Side-chain swaps in an antibody Fv against a Nocardioides response regulator

The starting design was an antibody Fv modelled against a largely helical surface of a response regulator transcription factor from Nocardioides, with loops from both chains touching the target. All structures and binding effects described here came from computation, and none was measured.

Target sequence: MDRVRRALVPAAAGGAPAVALVEPLTDRERDVLRLLPSRLTLREIASELFVSQNTLKFHLRVIYRKLGVNGRAEAVETARQLRLLGRG

Starting design: VH: QVQLVQSGAEVKKPGSSVKVSCKASGGIFSNLIISWVRQAPGQGLEYLGEVDAKLDAENYNKKFKGRVTITADKSTSTAYMELSSLRSEDTAVYYCARTIDNDPIDLGYFDYWGQGTMVTVSS VL: DVVMTQSPLSLPVTLGQPASISCRSSQSSLEDDDEPDLNWFQQRPGQSPRRLIYKVSNRSSGVPDRFSGSGSGTDFTLKISRVEAEDVGVYYCMQVDPSTITFGQGTKLEIK

In silico complex, binder last:
């Protein structure tokens, strides 16, 4: 809760769909985030995005920092709450 | 020839800041992640954070939240680590290390290290 | 939070004899990856760390074949088949996770 709150600012009148990240995700970070709800392994996600596993792990560390989360399941949950998983 | 050359030793007072540089040569800087690791006297290794030169993005060990700033300057192929609000327990050798983030090669982490920069924090 | 535990912390070895260093992580590094990102580094006295092994068992360029790495899950081993005088130093394991990077405490190898 507190970690997520520190990562957010109101984008409009309050409520979950109206909040925005203090540090927004880049387009590439959003591409990674969209694949996290899937059943793909991290290796498969890296392959899908044509990046090395080192690059993918770096993206995940940045995404987790920006979302205020510590892992994939929490990232997916937070992304849904913030409506970050929409079609592109 | 791959090299990471760091700036020289520093002596600092508590409460001040230190900025250490790491110049990379012998490769393509924009394909590198430059990471920072420190070692207090007689102690083990501790990860501080990193910068990806291609993405112009950084990440940090939560332990150092707010005190570490890591940047990269592509024009000089140099990464920087700044540690603020220094305390005596920050006395350590600070290393930079590189990781290639080039597609699709998985060459593992920290294949080359800098020579280390001694930072001494004393009254 | 991942903790990497090495054993032994001090390893006296007779020259020419084998040595074995254990590294155990408190949790698997990868929630959904099949391949642990577990690495080994050597730090000789007065020098920077040097990578020996990456991704469990891959020997870095220029590292003698007497060094080998193995393991899976949370248990990993670095072996030196025949210890030479130049092998004196501290050995660290390191696990790369999506959330952080964690080192073991180190194992000091000495010739007795």

Residues are numbered sequentially along each chain. Heavy-chain I33, E50, D52, L55 and A57 gathered around target F58, and heavy-chain E50 also formed a salt bridge with target R61. CDR-H3 lay against target V51, S52 and N54. Acidic light-chain D32, E35 and D37 paired with target R72, R43 and K57, respectively, while light-chain P98 rested on target L60 and Y64.

Each mutant was built on and compared with the best design so far, called the reference. The starting design was the first reference.

For light-chain P98D, the model predicted impaired binding. The CDR-L3 proline had covered target L60 and Y64, whereas the aspartate mutant could not be placed with confidence. A charge is plausibly costly against such a nonpolar patch, though no reliable pose supported that explanation. The proline stayed.

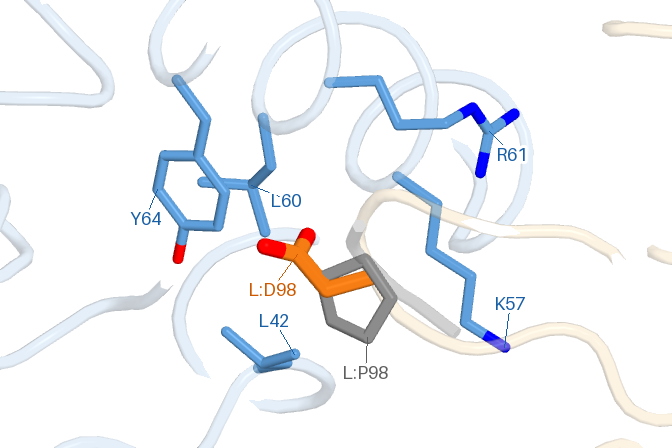
Light-chain P98D, laid onto the earlier pose near target L60, R61 and Y64, with the old side chain gray, the new one orange and target residues blue. Here and below, any dashes link polar atoms that lie close in one sampled model; the text follows the consensus of the predictions, so the two can differ.

The binder bearing light-chain K55Y was predicted to perform like the reference. The CDR-L2 lysine had sat near the like charge of target K57, and tyrosine only grazed target Q53, N54 and K57. Elsewhere, CDR-H3 gained hydrogen bonds to target S52 and T55, while heavy-chain contacts with target F58, R65 and N70 were lost. These changes may have cancelled, and the swap was not kept.

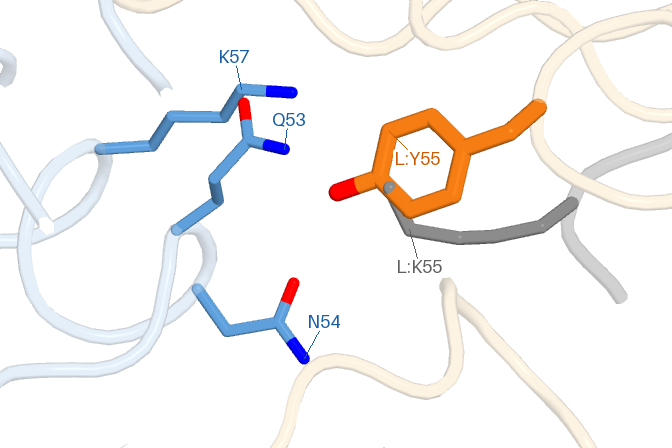
Light-chain K55Y beside target Q53, N54 and K57.

Light-chain E35A was binding-neutral in the model. Alanine gave up the CDR-L1 salt bridge to target R43 and made no lasting contact, and heavy-chain K62 lost its hydrogen bond to target N70. The bridge apparently contributed little, as often happens when water competes for both charges. The reference was unchanged.

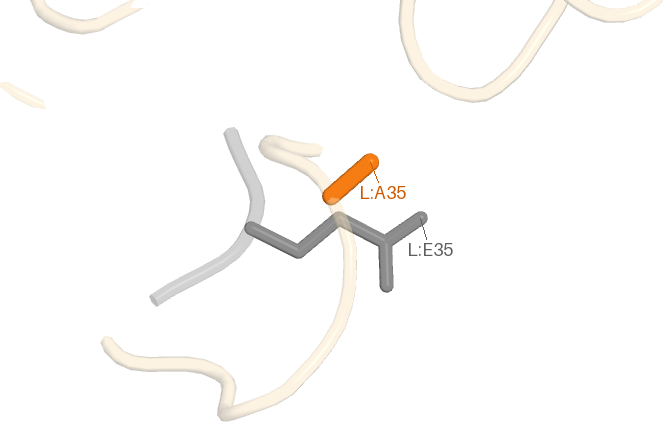
Light-chain E35A, with the old binder laid onto the new pose and no target residue close enough to draw.

The takeaway for heavy-chain D103Y + light-chain P98V was that predicted binding improved. In CDR-H3, aspartate had touched target V51 and hydrogen-bonded to the backbone of target S52; tyrosine instead lay against target loop residues F50 and V51. In CDR-L3, valine kept the contacts with target L60 and Y64, leaned on target R61 and bonded to it through its own backbone. Heavy-chain E58 lost its backbone hydrogen bond to target R65. Better nonpolar packing may explain the gain, but neither swap could be credited alone. This mutant became the reference.

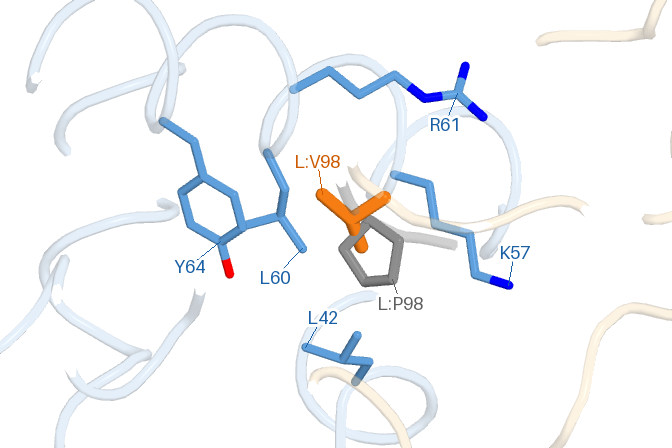
Light-chain P98V among target L42, K57, L60, R61 and Y64.

Light-chain D37Q registered no change from the reference in predicted binding. The CDR-L1 aspartate had formed a salt bridge with target K57, while glutamine merely brushed target N54 and K57. This charge pair also seemed dispensable on its own, and the swap was set aside.

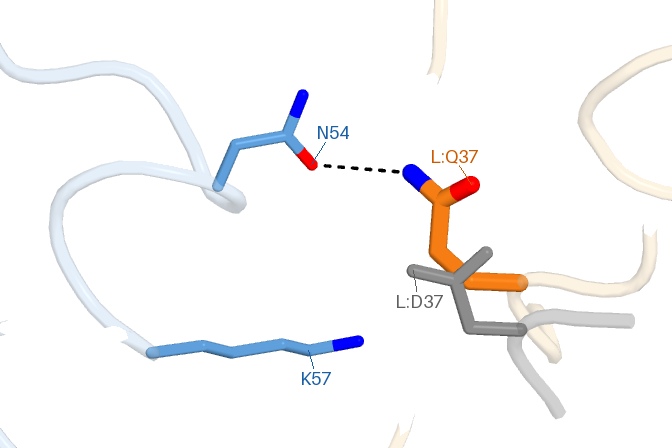
Light-chain D37Q near target N54 and K57.

With light-chain V98W against the reference, the predicted advantage went to the reference. Tryptophan still touched target L60, but it left target R61 and Y64 for L42, L56 and K57. Heavy-chain L55 also came off target F58, although heavy-chain N59 gained contacts with target V62 and R65. The large ring probably could not fit where valine had, so valine was retained.

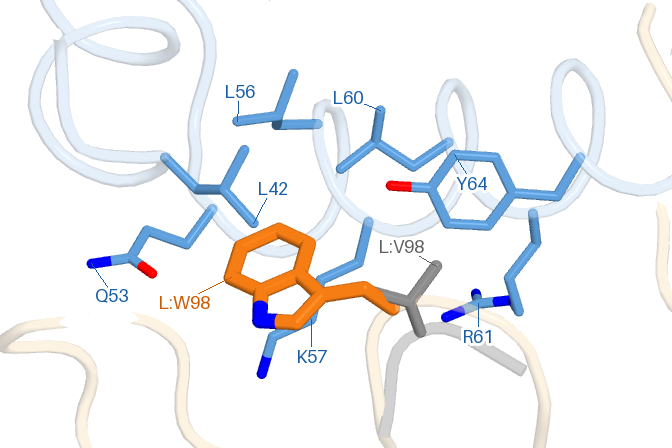
Light-chain V98W with target L42, L56, K57, L60, R61 and Y64.

For heavy-chain D52K, the model returned unaltered binding. Like aspartate, the CDR-H2 lysine lay against target F58, and it added a hydrogen bond to target T55. Nearby loop residues gained contacts with target V62 and R65, but heavy-chain D101 stopped packing against target T55 and light-chain V98 lost its bond to target R61. The tie suggested that a negative charge was not required here. The swap was not carried forward.

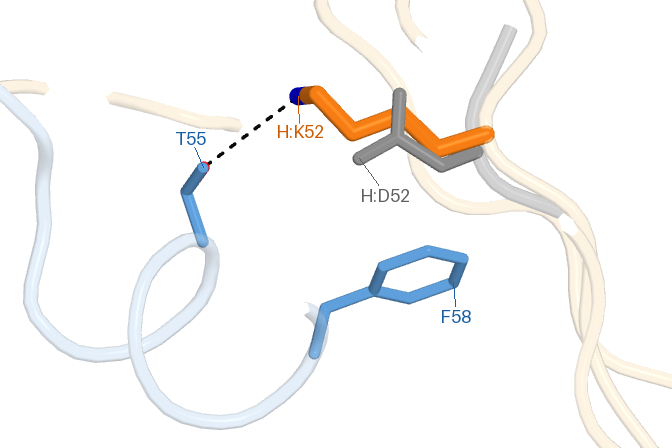
Heavy-chain D52K beside target T55 and F58.

The binder bearing heavy-chain D106P underperformed the reference in the prediction. The CDR-H3 aspartate had only skimmed target Q53 and N54, and proline pressed more closely on both, while heavy-chain L55 lost contact with target F58. Proline restricts the backbone and removes an amide hydrogen, which may have cost more than the closer packing returned. Aspartate stayed.

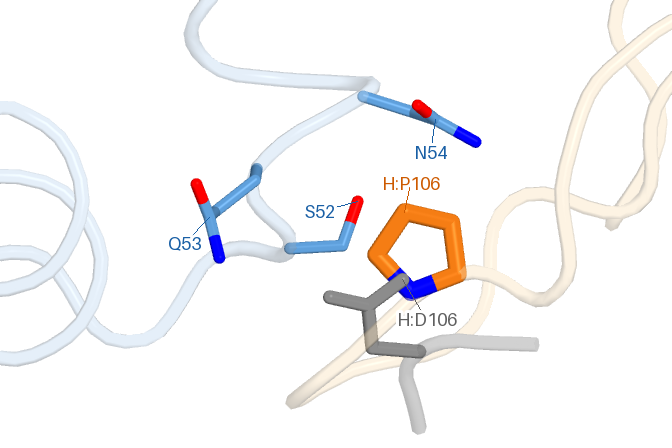
Heavy-chain D106P near target S52, Q53 and N54.

Heavy-chain L55Y was a gain for predicted binding. Leucine in CDR-H2 had touched target F58 and H59; tyrosine kept target H59 and reached target R28 and T55 in place of F58. Heavy-chain E58 and N59 gained hydrogen bonds to target R65, as did heavy-chain D106 to target N54, while light-chain V98 lost its backbone bond to target R61. An aromatic ring with a polar tip plausibly suited these polar neighbours better than leucine did. This mutant became the reference.

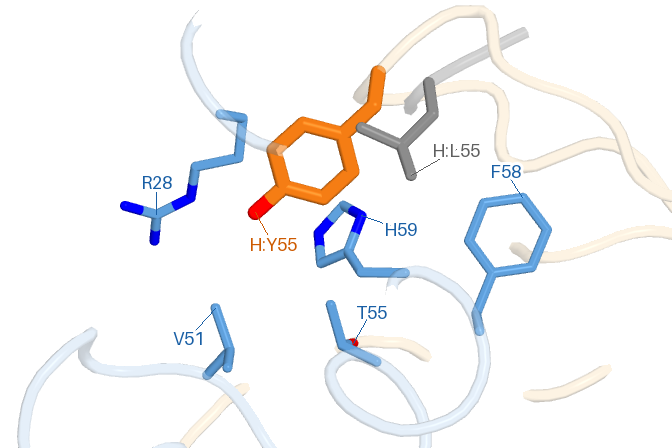
Heavy-chain L55Y among target R28, T55, F58 and H59.

The takeaway for heavy-chain D101N was that modelled binding deteriorated. The CDR-H3 aspartate had both packed against target T55 and hydrogen-bonded to it, whereas asparagine offered only a bond from its backbone. Since the two are nearly the same size, the carboxylate, a stronger hydrogen-bond acceptor, probably mattered. The swap was dropped.

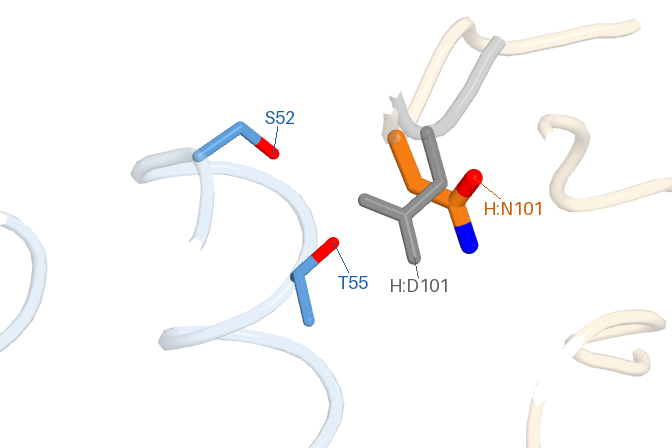
Heavy-chain D101N beside target S52 and T55.

Light-chain S99D registered as a predicted regression from the reference. Serine in CDR-L3 had lightly touched target R61, and aspartate made only glancing contact with target R61, Y64 and N70, forming no salt bridge. These contacts did not explain the loss. Serine stayed.

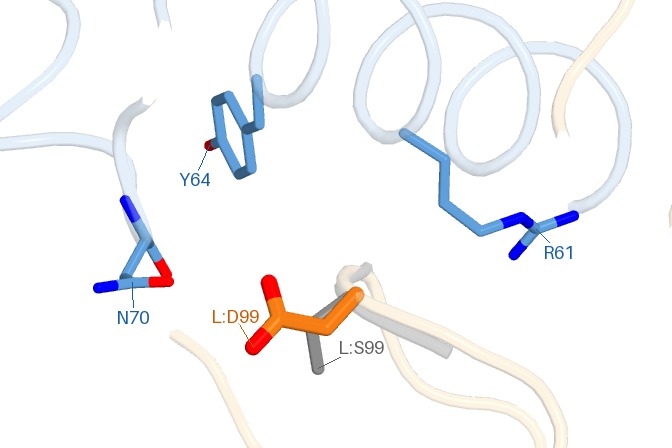
Light-chain S99D near target R61, Y64 and N70.

Between light-chain D33L and the reference, computed binding favored the reference. The CDR-L1 aspartate had rested on target L42, but leucine found no stable partner, even as light-chain D34 gained packing and a salt bridge with target R43. A nonpolar side chain left without a surface to cover may have been the liability. The swap was discarded.

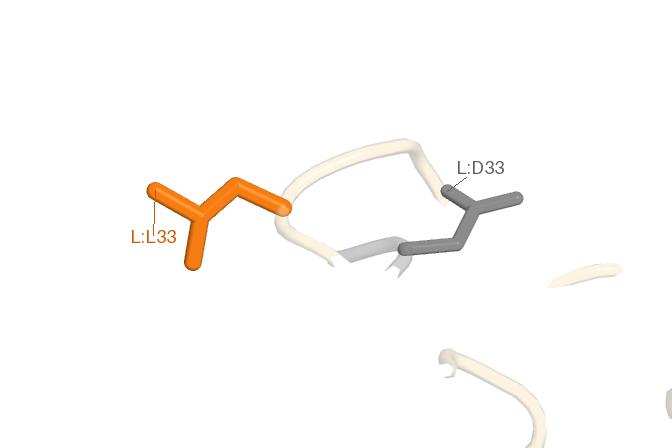
Light-chain D33L, with the old binder laid onto the new pose and no target residue within drawing range.

For heavy-chain Y103M, the model predicted impaired binding. Methionine lost tyrosine's packing against target F50 and V51 and made only a backbone-to-backbone hydrogen bond with target S52. Heavy-chain Y55 also slipped off target T55, though heavy-chain G108 gained a backbone bond to target N54. This target loop seemed to prefer a broad ring to a flexible nonpolar chain, and tyrosine was retained.

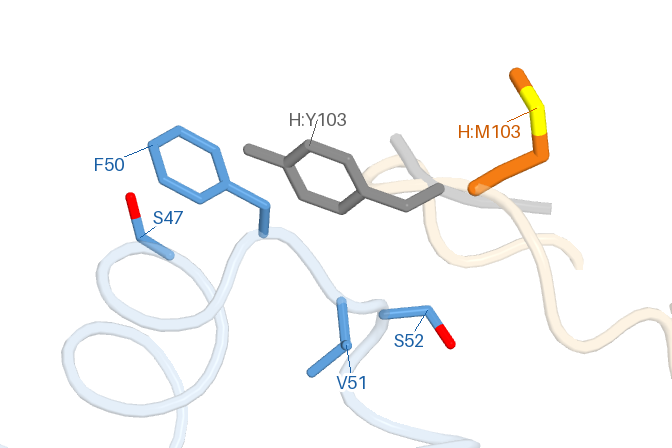
Heavy-chain Y103M with target S47, F50, V51 and S52.

The binder bearing heavy-chain I33K was expected to perform like the reference. The CDR-H1 lysine preserved isoleucine's contact with target F58, packed against target N54 and hydrogen-bonded to target N54 and T55. Meanwhile, heavy-chain Y109 lost its bond to target R61. That loss and the cost of stripping water from lysine may have offset the new bonds. Isoleucine stayed.

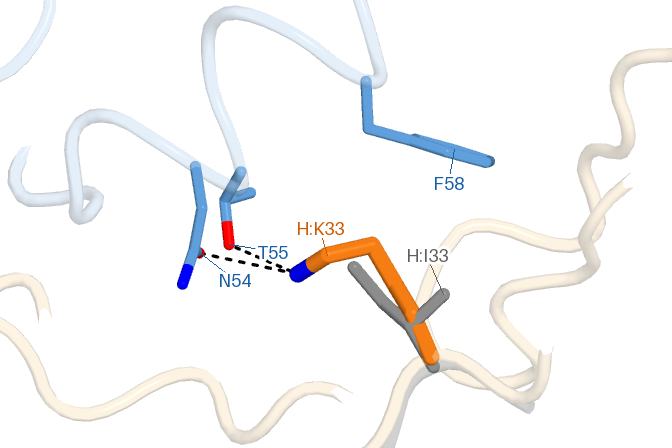
Heavy-chain I33K beside target N54, T55 and F58.

Heavy-chain N59L was a loss for predicted binding. The CDR-H2 asparagine had lain against target R61 and hydrogen-bonded to target R65. Leucine spread over target F58, R61 and V62, but its side chain could not make that bond. A polar group therefore seemed more useful between these arginines than wider packing, and asparagine was kept.

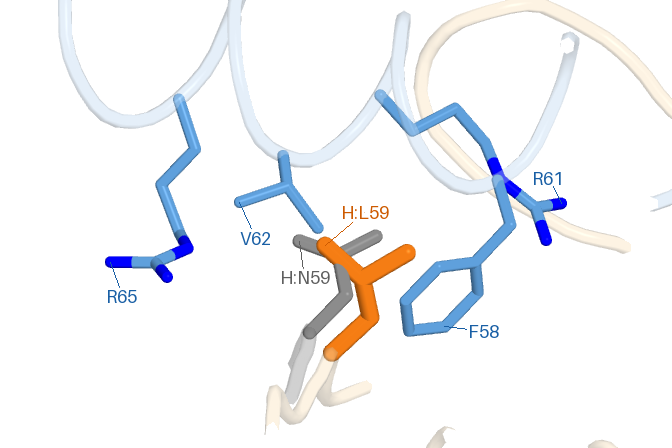
Heavy-chain N59L among target F58, R61, V62 and R65.

The takeaway for heavy-chain D52S was that computed binding improved. Serine touched target F58 as aspartate had, and the new contacts appeared elsewhere. Heavy-chain A57 settled against target V62, heavy-chain N59 bonded to that residue's backbone, and the backbone of heavy-chain G108 bonded to target N54. Given that lysine had only tied with aspartate, a small, uncharged side chain may have let the loops seat more closely around the aromatic ring. This mutant became the reference.

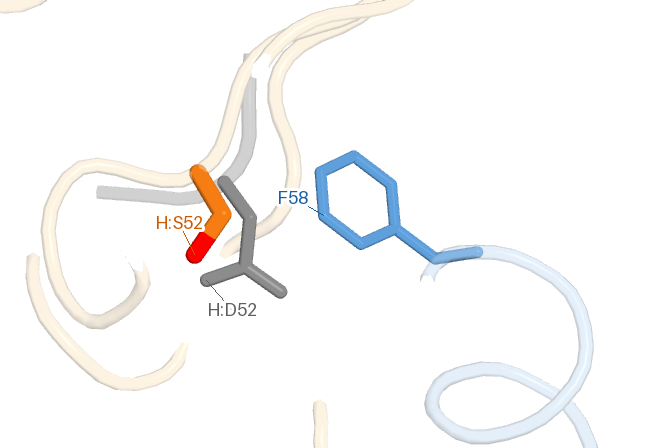
Heavy-chain D52S beside target F58.

Light-chain D33F against the reference was a predicted tie. In this reference, aspartate touched target T41 and hydrogen-bonded to the backbone of target L42. Phenylalanine covered target L42, R43, Q53, L56 and K57, while light-chain D34 left target L42 and moved its salt bridge from target K57 to R43. Unlike leucine, the ring found a surface to cover, perhaps just enough to repay the contacts lost. The swap was not kept.

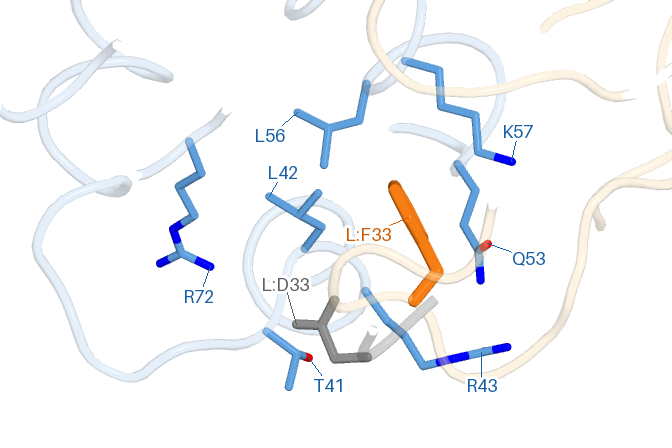
Light-chain D33F among target T41, L42, R43, Q53, L56 and K57.

The best design overall carried heavy-chain D52S + L55Y + D103Y and light-chain P98V. Its predicted binding was far better than that of the starting design, and its interface was modelled with moderate confidence.

Final design: VH: QVQLVQSGAEVKKPGSSVKVSCKASGGIFSNLIISWVRQAPGQGLEYLGEVSAKYDAENYNKKFKGRVTITADKSTSTAYMELSSLRSEDTAVYYCARTIDNYPIDLGYFDYWGQGTMVTVSS VL: DVVMTQSPLSLPVTLGQPASISCRSSQSSLEDDDEPDLNWFQQRPGQSPRRLIYKVSNRSSGVPDRFSGSGSGTDFTLKISRVEAEDVGVYYCMQVDVSTITFGQGTKLEIK

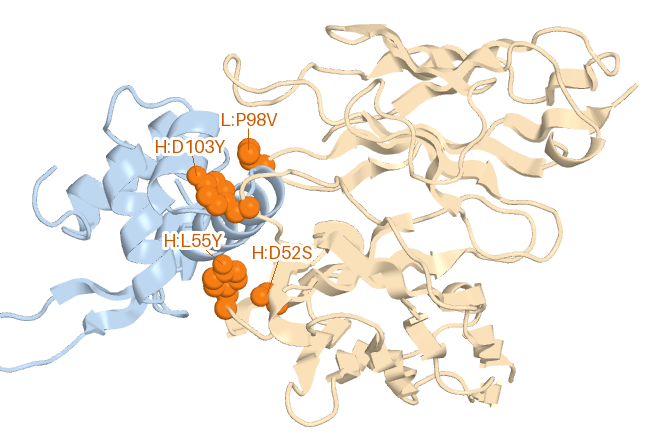
The whole final complex, with the target pale blue, the binder pale orange and the side chains that differ from the start as orange spheres.

Against this target, the predictions favored a binder that enclosed target F58 with heavy-chain I33, E50, A57 and a small, neutral residue at position 52. They favored tyrosine at heavy-chain position 55, against target R28, T55 and H59, and at heavy-chain position 103, against target F50 and V51. Polar side chains were preferred at heavy-chain D101, facing target T55, and heavy-chain N59, facing target R65. Light-chain position 98 was best served by a compact nonpolar residue over target L60 and Y64.

The acidic CDR-L1 complemented target R43 and K57, although the salt bridge from either light-chain E35 or D37 could be given up singly at no clear predicted cost. The predictions disfavored aspartate at light-chain position 98 or 99, tryptophan at light-chain position 98, proline at heavy-chain position 106, and leucine in place of heavy-chain N59 or light-chain D33. Extra contacts alone were a poor guide, so a swap is best judged by what it gives up as well as by what it adds.